# A nanobody against a Bacillaceae S33 domain protein

Let's begin with a phenylalanine. It sits on a helix of our target, a serine aminopeptidase S33 domain-containing protein from Bacillaceae, and side chains from the starting nanobody gather around its ring. Nothing here is measured: both the structures and the effects on binding are computational predictions.

Here is the target: MHIRPAKELFLKGNDKGILLLHSYTSHTRDMKKLAEYLNKQIDCTCYVPLFNGHGEQSESLLTTTIHDWWKDVQEAYDFLQTQGVKKISVIGLSVGGIFTLKLAQEKPIDRLIVMSVPKDRTP

And here is the starting nanobody: QVQLQESGGGLVQPGGSLRLSCAASGTLSSDASMGWYRQAPGKERELVASILSNGYLYYAESVEGRFTISRDNVKNTLYLQMNSLKPEDTAMYYCRDKGSGSWGQGTQVTVSS

Predicted complex (target, then binder):
Amino acid sequence: MHIRPAKELFLKGNDKGILLLHSYTSHTRDMKKLAEYLNKQIDCTCYVPLFNGHGEQSESLLTTTIHDWWKDVQEAYDFLQTQGVKKISVIGLSVGGIFTLKLAQEKPIDRLIVMSVPKDRTP
Amino acid sequence: QVQLQESGGGLVQPGGSLRLSCAASGTLSSDASMGWYRQAPGKERELVASILSNGYLYYAESVEGRFTISRDNVKNTLYLQMNSLKPEDTAMYYCRDKGSGSWGQGTQVTVSS
Repeated sequence: MHIRPAKELFLKGNDKGILLLHSYTSHTRDMKKLAEYLNKQIDCTCYVPLFNGHGEQSESLLTTTIHDWWKDVQEAYDFLQTQGVKKISVIGLSVGGIFTLKLAQEKPIDRLIVMSVPKDRTP
Repeated sequence: QVQLQESGGGLVQPGGSLRLSCAASGTLSSDASMGWYRQAPGKERELVASILSNGYLYYAESVEGRFTISRDNVKNTLYLQMNSLKPEDTAMYYCRDKGSGSWGQGTQVTVSS
């Protein structure tokens, strides 16, 4: 095994919560760096959940996987809500951005940011 | 590849206790949360409790104060201590490892007088 599995990140801070939703791919590093920056700079409570499931999938199973991810998003919001935060803001990348918009229709969200796909690498 | 096997379910009277175990075989990812889910007949599977890789805990409101999730990393086993059981806790209980996306086969808990 030459590649470490992706890892969730939870950084406890003050009563302002930020949920950071990555894409299905391996974009979790950028979300984790953003979470660490926000936690350090403004002491917010940040959660970067991991949306994982493995399997060879047909088109019908792909739809089922999207429902599982949506449940993971809802569970991540509920987790963060139990961690002493009073307001939750959401940042979503690509597919995570779509889930951010859907979550905003169903749950209280203070602020939201939707990002499509990073165009450049940063040092 | 991870295989998960739940055990410890059974029939118990209201107010009773059960301890569920979820034994993992294969390589577990310590980088993601694990959790217990339940599914009652005619209902969707719901998250009951989870433990993050860094040890932070979540409980659904319906079980807070009655259930305790824990993990033994040496034995690769996830536990759910269920106290003060109620008939509405009757369900098939599943464990899940979010790192691999694996589910167990489930263990039945029936709370009946």

Numbering runs sequentially along each chain, without an antibody scheme. Our phenylalanine is the target's Phe79, which forms an aromatic patch with Phe10 and Tyr47. The binder's second loop, CDR2, covers it with Leu52, Tyr56 and Tyr58. CDR1 meets the target's Lys7 and Glu8, while CDR3 forms salt bridges to its Asp72 and Glu75.

A script chooses the edits. Each mutant is built on, and compared with, the best design so far, which we'll call the current lead. Edited residues always belong to the binder.

## CDR1, beside the interface

We start with Ser30 to Ile. What this does to predicted binding is strengthen it. Neither side chain touches the target consistently, so the contacts don't explain the gain. Ile30 is carried forward.

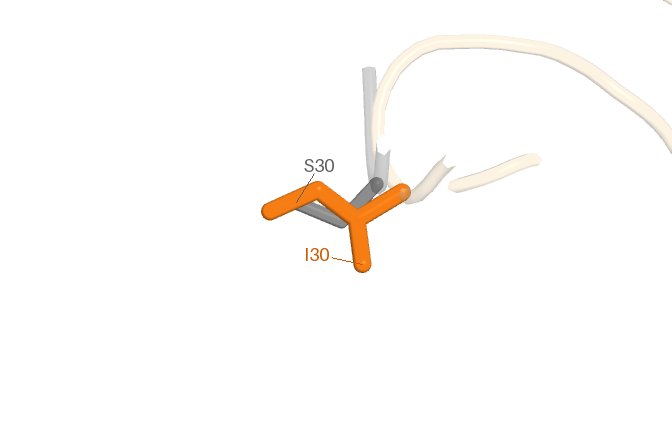
Ser30 to Ile, with the old side chain gray and the new one orange; target residues, blue in close-ups, are too distant to appear. These views use one predicted model apiece and draw its polar contacts as dashes; the description keeps to bonds found in a majority of the models.

## CDR2 and the aromatic patch

Leu52 to Phe leaves the binder's predicted hold far looser than the current lead's. Leucine rests against the target's Glu8, Phe10, Tyr47 and Phe79, whereas the mutant cannot be placed reliably. Perhaps a rigid ring fits poorly with the loops as they stand. We keep leucine.

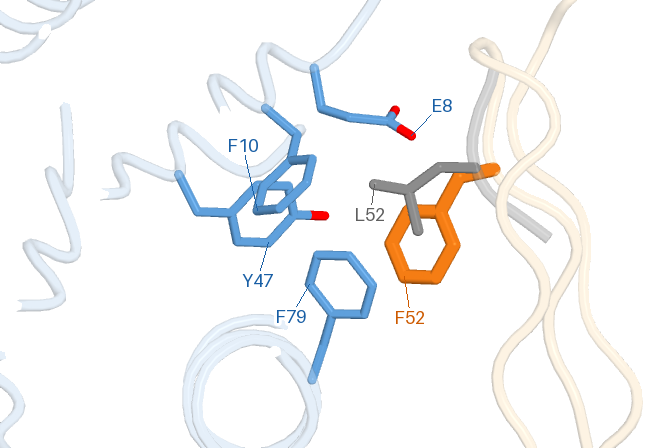
Leu52 to Phe, beside the target's Glu8, Phe10, Tyr47 and Phe79.

Asn54 to Phe with Tyr58 to His is worth a look, because it greatly impairs modelled binding. Asn54 only grazes the target's Phe10, while Tyr58 lies against its Asp78, Phe79 and Thr82. No convincing complex emerges, and either edit could be responsible. Both are dropped.

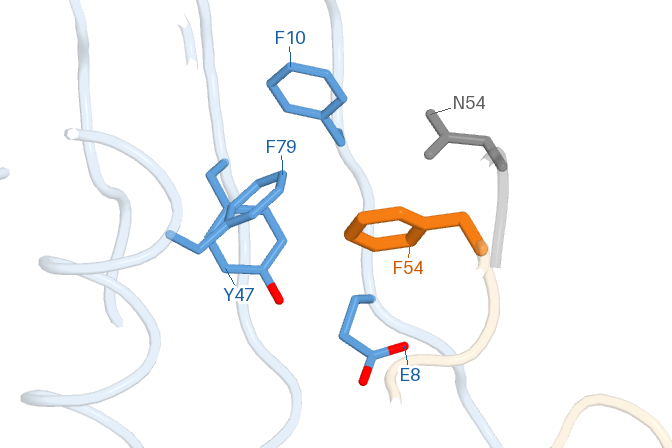
Asn54 to Phe, with the target's Glu8, Phe10, Tyr47 and Phe79.

For predicted binding, Asn54 to His alone is very harmful. A light touch on the target's Phe10 gives way to an uncertain placement of the whole binder. So small a contact hardly explains this, though asparagine may suit the loop's shape. It stays.

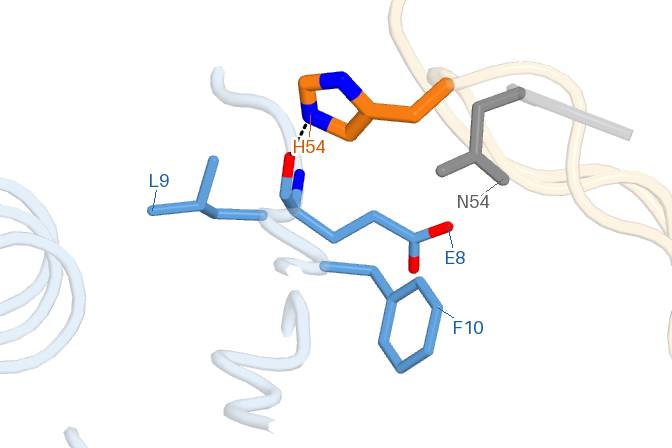
Asn54 to His, near the target's Glu8, Leu9 and Phe10.

With Leu52 to Ala and Leu57 to Ile, the computed interface is likely far worse than the current lead's, and no dependable arrangement appears. Alanine plausibly leaves the aromatic patch poorly covered. But Leu57 hydrogen-bonds through its backbone to the target's Gln83, and isoleucine's branching could disturb that too.

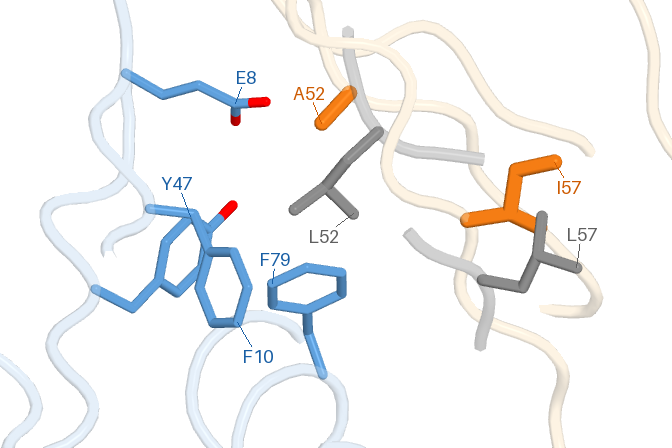
Leu52 to Ala and Leu57 to Ile, with the target's Glu8, Phe10, Tyr47 and Phe79.

When Leu52 to Phe and Asn54 to Asp enter the current lead, predicted binding declines sharply, with no clear docking position. The phenylalanine edit does this alone on the same lead, and an acid near the target's Phe10 offers no rescue.

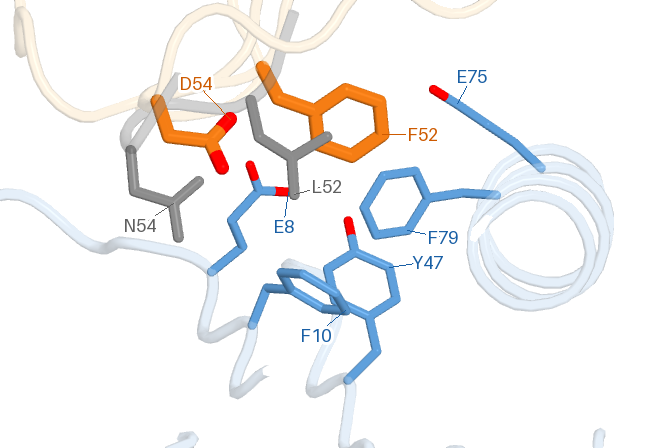
Leu52 to Phe and Asn54 to Asp, with the target's Glu8, Phe10, Glu75 and Phe79.

Now take Asn54 to Asp, Tyr56 to Lys and Leu57 to Phe. What they do to modelled binding is weaken it greatly, leaving the binder's position unresolved. Tyr56 covers the target's Phe10 and Phe79, and charged lysine is probably a poor substitute for its ring, although this mutant cannot separate the edits.

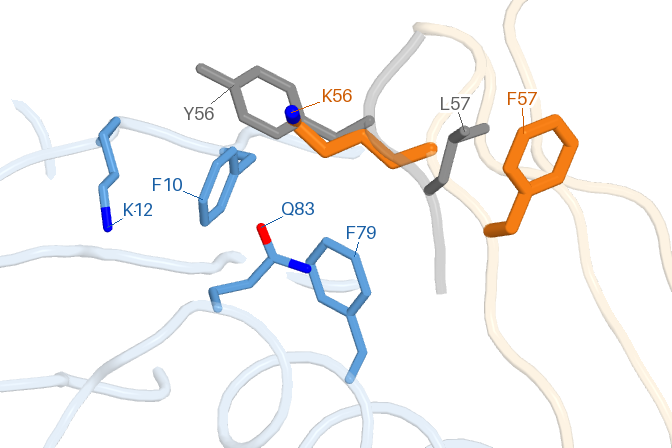
Tyr56 to Lys and Leu57 to Phe, with the target's Phe10, Lys12, Phe79 and Gln83.

Leu52 to Trp leaves the expected grip much looser. Leucine's packing across the aromatic patch has no trustworthy counterpart in this mutant. Tryptophan's double ring may be more than this spot accommodates, and the current lead stands.

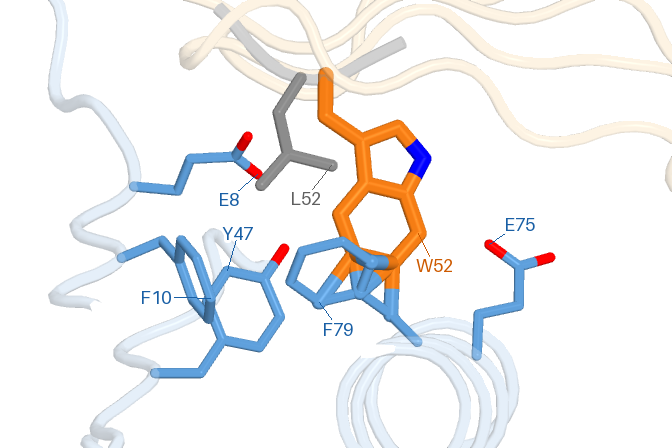
Leu52 to Trp, among the target's Glu8, Phe10, Tyr47, Glu75 and Phe79.

## The acidic helix and the surrounding loops

Tyr58 to Gln with Lys98 to Tyr deserves a look, because it impairs predicted binding. In the current lead, Tyr58 lies along the target helix and CDR3's Lys98 pairs with the target's Asp72 and Glu75. The mutant docks differently: Gln58 meets the target's Leu101, while Tyr98 touches its Ala104 and Leu112 and makes a backbone hydrogen bond with Ile109. Losing a positive charge may help release the acidic helix. We keep neither edit.

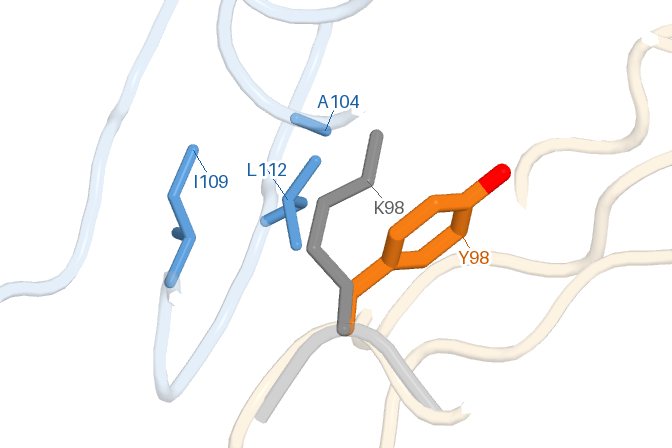
Lys98 to Tyr, with the old binder laid onto the new pose, beside the target's Ala104, Ile109 and Leu112.

For computed binding, Ser33 to Ile with Leu52 to Pro is very damaging, and no credible complex results. Ser33, in CDR1, only brushes the target's Glu8 in the current lead. Proline restricts the backbone and lacks leucine's reach toward the aromatic patch, which could explain the loss, but isoleucine may contribute.

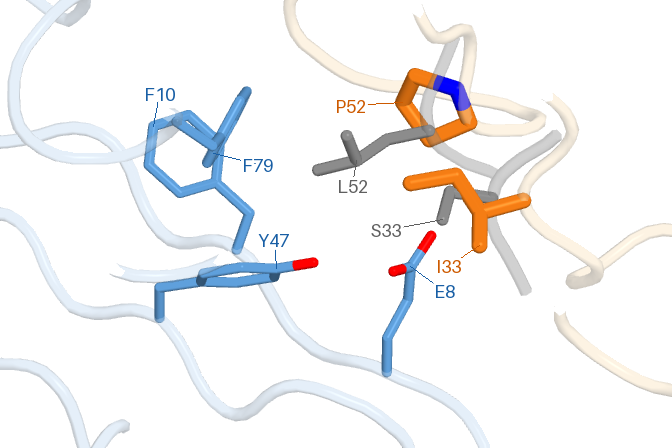
Leu52 to Pro and Ser33 to Ile, laid onto the earlier pose, with the target's Glu8, Phe10, Tyr47 and Phe79.

After Leu52 to Arg and Tyr56 to Trp, the modelled interface is likely much poorer. Both original residues press against the target's Phe10 and Phe79; the mutant finds no reliable position. Burying a charge among rings could be costly, as could the extra bulk.

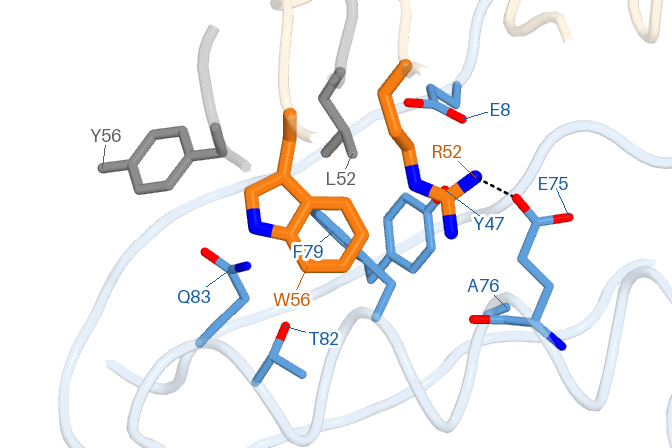
Leu52 to Arg and Tyr56 to Trp, with target residues including Tyr47, Glu75, Phe79 and Gln83.

When we introduce Asn54 to Trp and Gly101 to Leu, predicted binding falls steeply and the placement becomes uncertain. Asn54 skims the target's Phe10, and CDR3's Gly101 skims the target's Asn52. Such light contacts explain little, though either larger side chain might distort its loop.

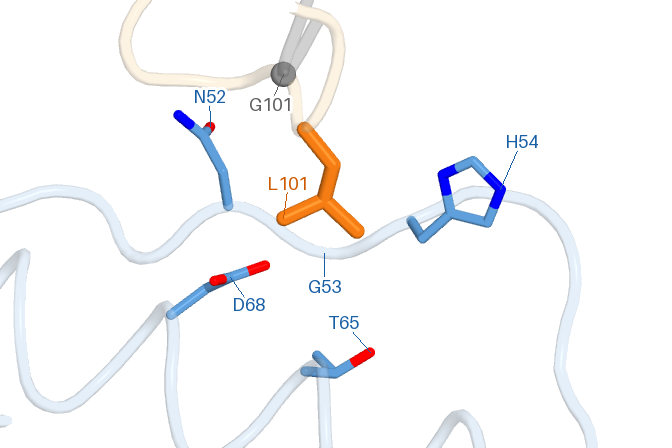
Gly101 to Leu, laid onto the earlier pose, near the target's Asn52, Gly53, His54 and Asp68.

## Around the target's Glu8

What Ser33 to Ala, Leu52 to Ile and Gly101 to Asn do to predicted binding is leave it about as it is. Ala33, like serine, just brushes the target's Glu8. Ile52 retains the target's Glu8, Phe10 and Phe79 but loses Tyr47. The binder shifts, its Asn101 touches and hydrogen-bonds to the target's Asn52, and its Ser53 gains contact with the target's Lys7. Gains and losses may cancel, and the current lead is unchanged.

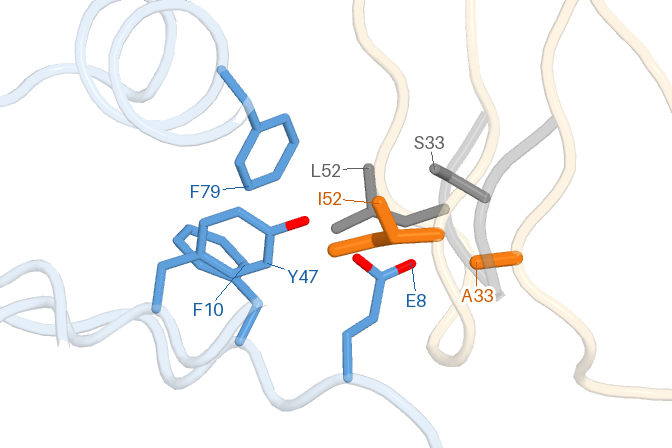
Leu52 to Ile and Ser33 to Ala, with the target's Glu8, Phe10, Tyr47 and Phe79.

Asp31 to Ser, Leu52 to Phe and Asn54 to Asp leave the modelled hold far looser, without a well-defined complex. Asp31 rests against the target's Lys7 in a salt bridge that serine cannot make. The other two edits already fare badly together, however, so we can't tell what that bridge is worth.

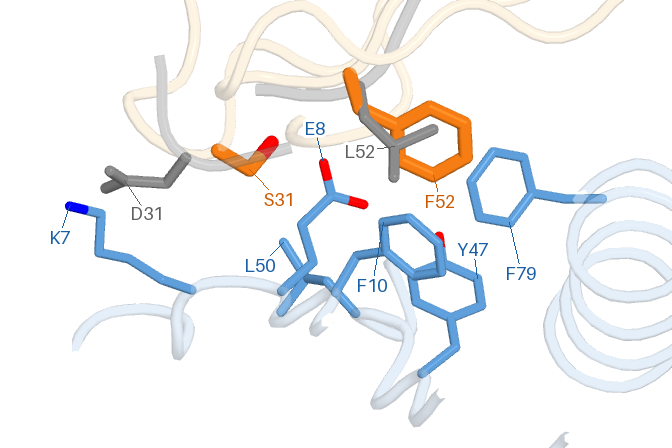
Leu52 to Phe and Asp31 to Ser, laid onto the earlier pose, with the target's Lys7, Glu8, Phe10 and Phe79.

The mutant with Ser33 to Thr, Leu52 to Ile and Ser100 to Arg is worth a look, because it improves predicted binding. Thr33 turns a glancing contact with the target's Glu8 into a hydrogen bond. Ile52 again covers the target's Glu8, Phe10 and Phe79. In CDR3, Arg100 just reaches the target's Gly53, where serine has no steady partner. The new hydrogen bond is a plausible cause, but no edit is isolated. All three are carried forward.

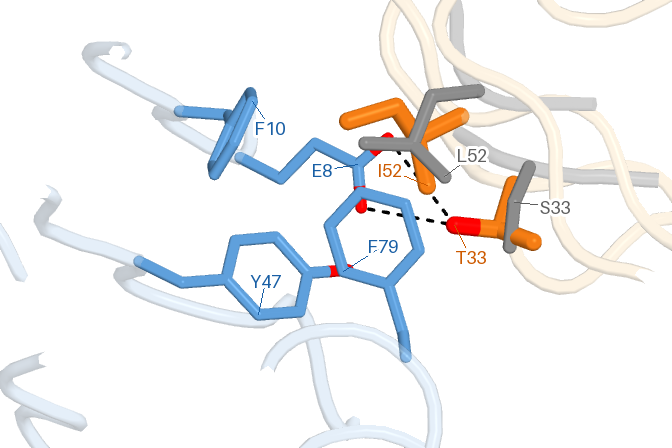
Leu52 to Ile and Ser33 to Thr, with the target's Glu8, Phe10, Tyr47 and Phe79.

## Between the target's Phe10 and Phe79

For expected binding, Asn54 to Arg is harmful. In the current lead, Asn54 hydrogen-bonds to the backbone of the target's Phe10. Arginine makes no lasting contact, and the binder's Ile52 and Ser53 lose their packing against Phe10 and Glu8, respectively. A short, neutral amide seems to suit this spot, and we keep it.

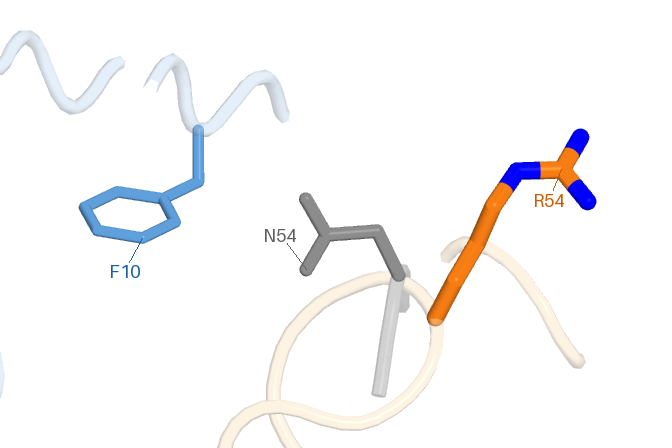
Asn54 to Arg, beside the target's Phe10.

With Leu57 to Ser and Tyr58 to Arg, the computed interface is likely far worse, and the binder has no convincing placement. Arginine may not replace tyrosine's flat ring against the target's Asp78, Phe79 and Thr82. Serine might also loosen the backbone that bonds to the target's Gln83. Both edits are dropped.

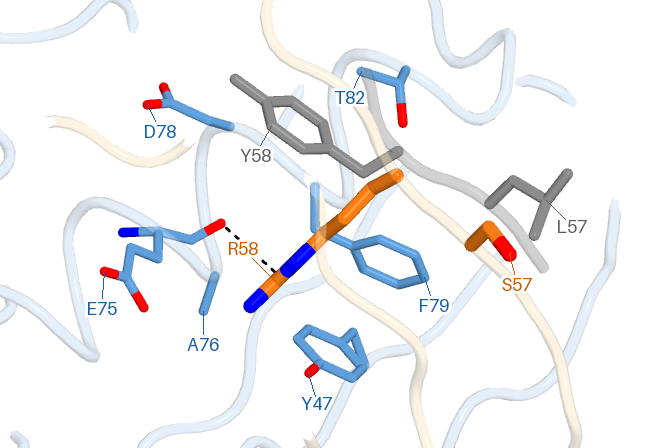
Tyr58 to Arg and Leu57 to Ser, with the target's Glu75, Asp78, Phe79 and Thr82.

When Met34 to Val and Ile52 to Phe enter the current lead, predicted binding improves. Position 34, in CDR1, has no steady target contact before or after. Phe52 keeps the target's Phe79 and trades Glu8 and Phe10 for Tyr47 and Glu75. As the binder shifts, its Ser50 hydrogen-bonds to Glu75, and its Asn54 leaves Phe10's backbone to touch Phe79 and bond to Gln83. The binder's Tyr37 and Tyr56 lose packing against Glu75 and Phe10, respectively.

Remember that Phe52 fares badly on an earlier lead. Here it has Thr33, Val34 and Arg100 for company, and some of these may let the ring settle against the target's aromatics. Both edits are carried forward.

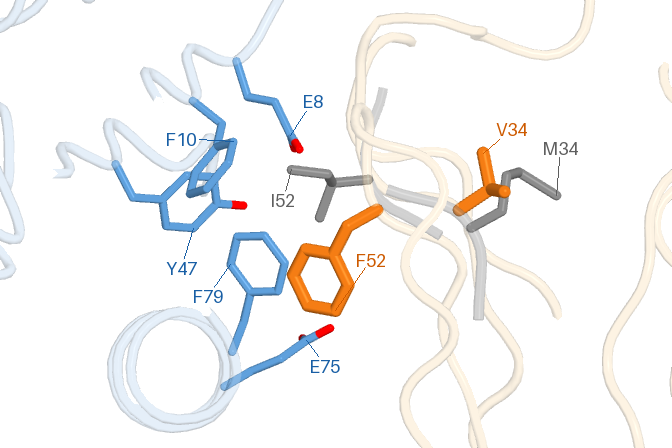
Ile52 to Phe and Met34 to Val, with the target's Glu8, Phe10, Tyr47, Glu75 and Phe79.

## The target's N-terminal loop and helix acids

What Ser53 to Thr, Lys98 to Arg and Gly99 to Leu do to predicted binding is weaken it greatly, leaving no reliable complex. Ser53 touches and hydrogen-bonds to the target's Glu8, Lys98 bridges to its Asp72 and Glu75, and Gly99 pairs backbone to backbone with its Ala6. Replacing flexible glycine is the most drastic change chemically, but any of the edits could be responsible. None is kept.

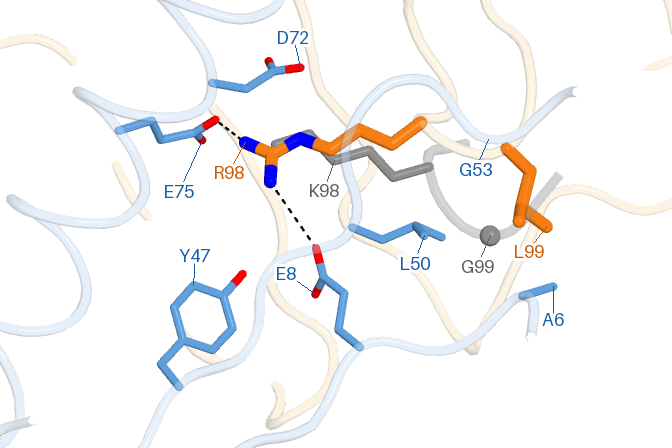
Lys98 to Arg and Gly99 to Leu, with target residues including Ala6, Glu8, Asp72 and Glu75.

## The whole interface

The best design overall carries Ile30, Thr33, Val34, Phe52 and Arg100. It is predicted to bind far better than the starting nanobody, and its interface is modelled with confidence.

Here is its sequence: QVQLQESGGGLVQPGGSLRLSCAASGTLSIDATVGWYRQAPGKERELVASIFSNGYLYYAESVEGRFTISRDNVKNTLYLQMNSLKPEDTAMYYCRDKGRGSWGQGTQVTVSS

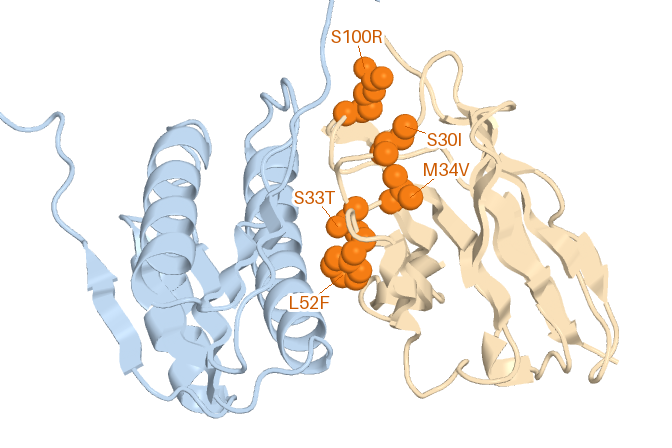
The final complex, with the target pale blue, the binder pale orange and side chains that differ from the start as orange spheres.

So what does this target want? Around its Phe79, the predictions favor hydrophobic cover: leucine or isoleucine at binder position 52, or phenylalanine with the final design's neighbors, and tyrosines at 56 and 58 along the helix. They favor asparagine at 54, since every mutant replacing it fares worse.

Around that patch, they favor complementary polar groups. The binder's Asp31 pairs with the target's Lys7, small hydroxyl residues at 33 and 53 bond to Glu8, and positive Arg96 and Lys98 meet the helix acids. The binder's Gly99 and Arg100 bond to the target's backbone at Ala6 and Ile3.

The predictions argue against tryptophan at 52 and, less certainly because those edits come in groups, against alanine, proline or arginine there, or replacing Tyr56, Tyr58, Lys98 or Gly99. They also favor judging each side chain together with its neighbors, as Phe52 shows.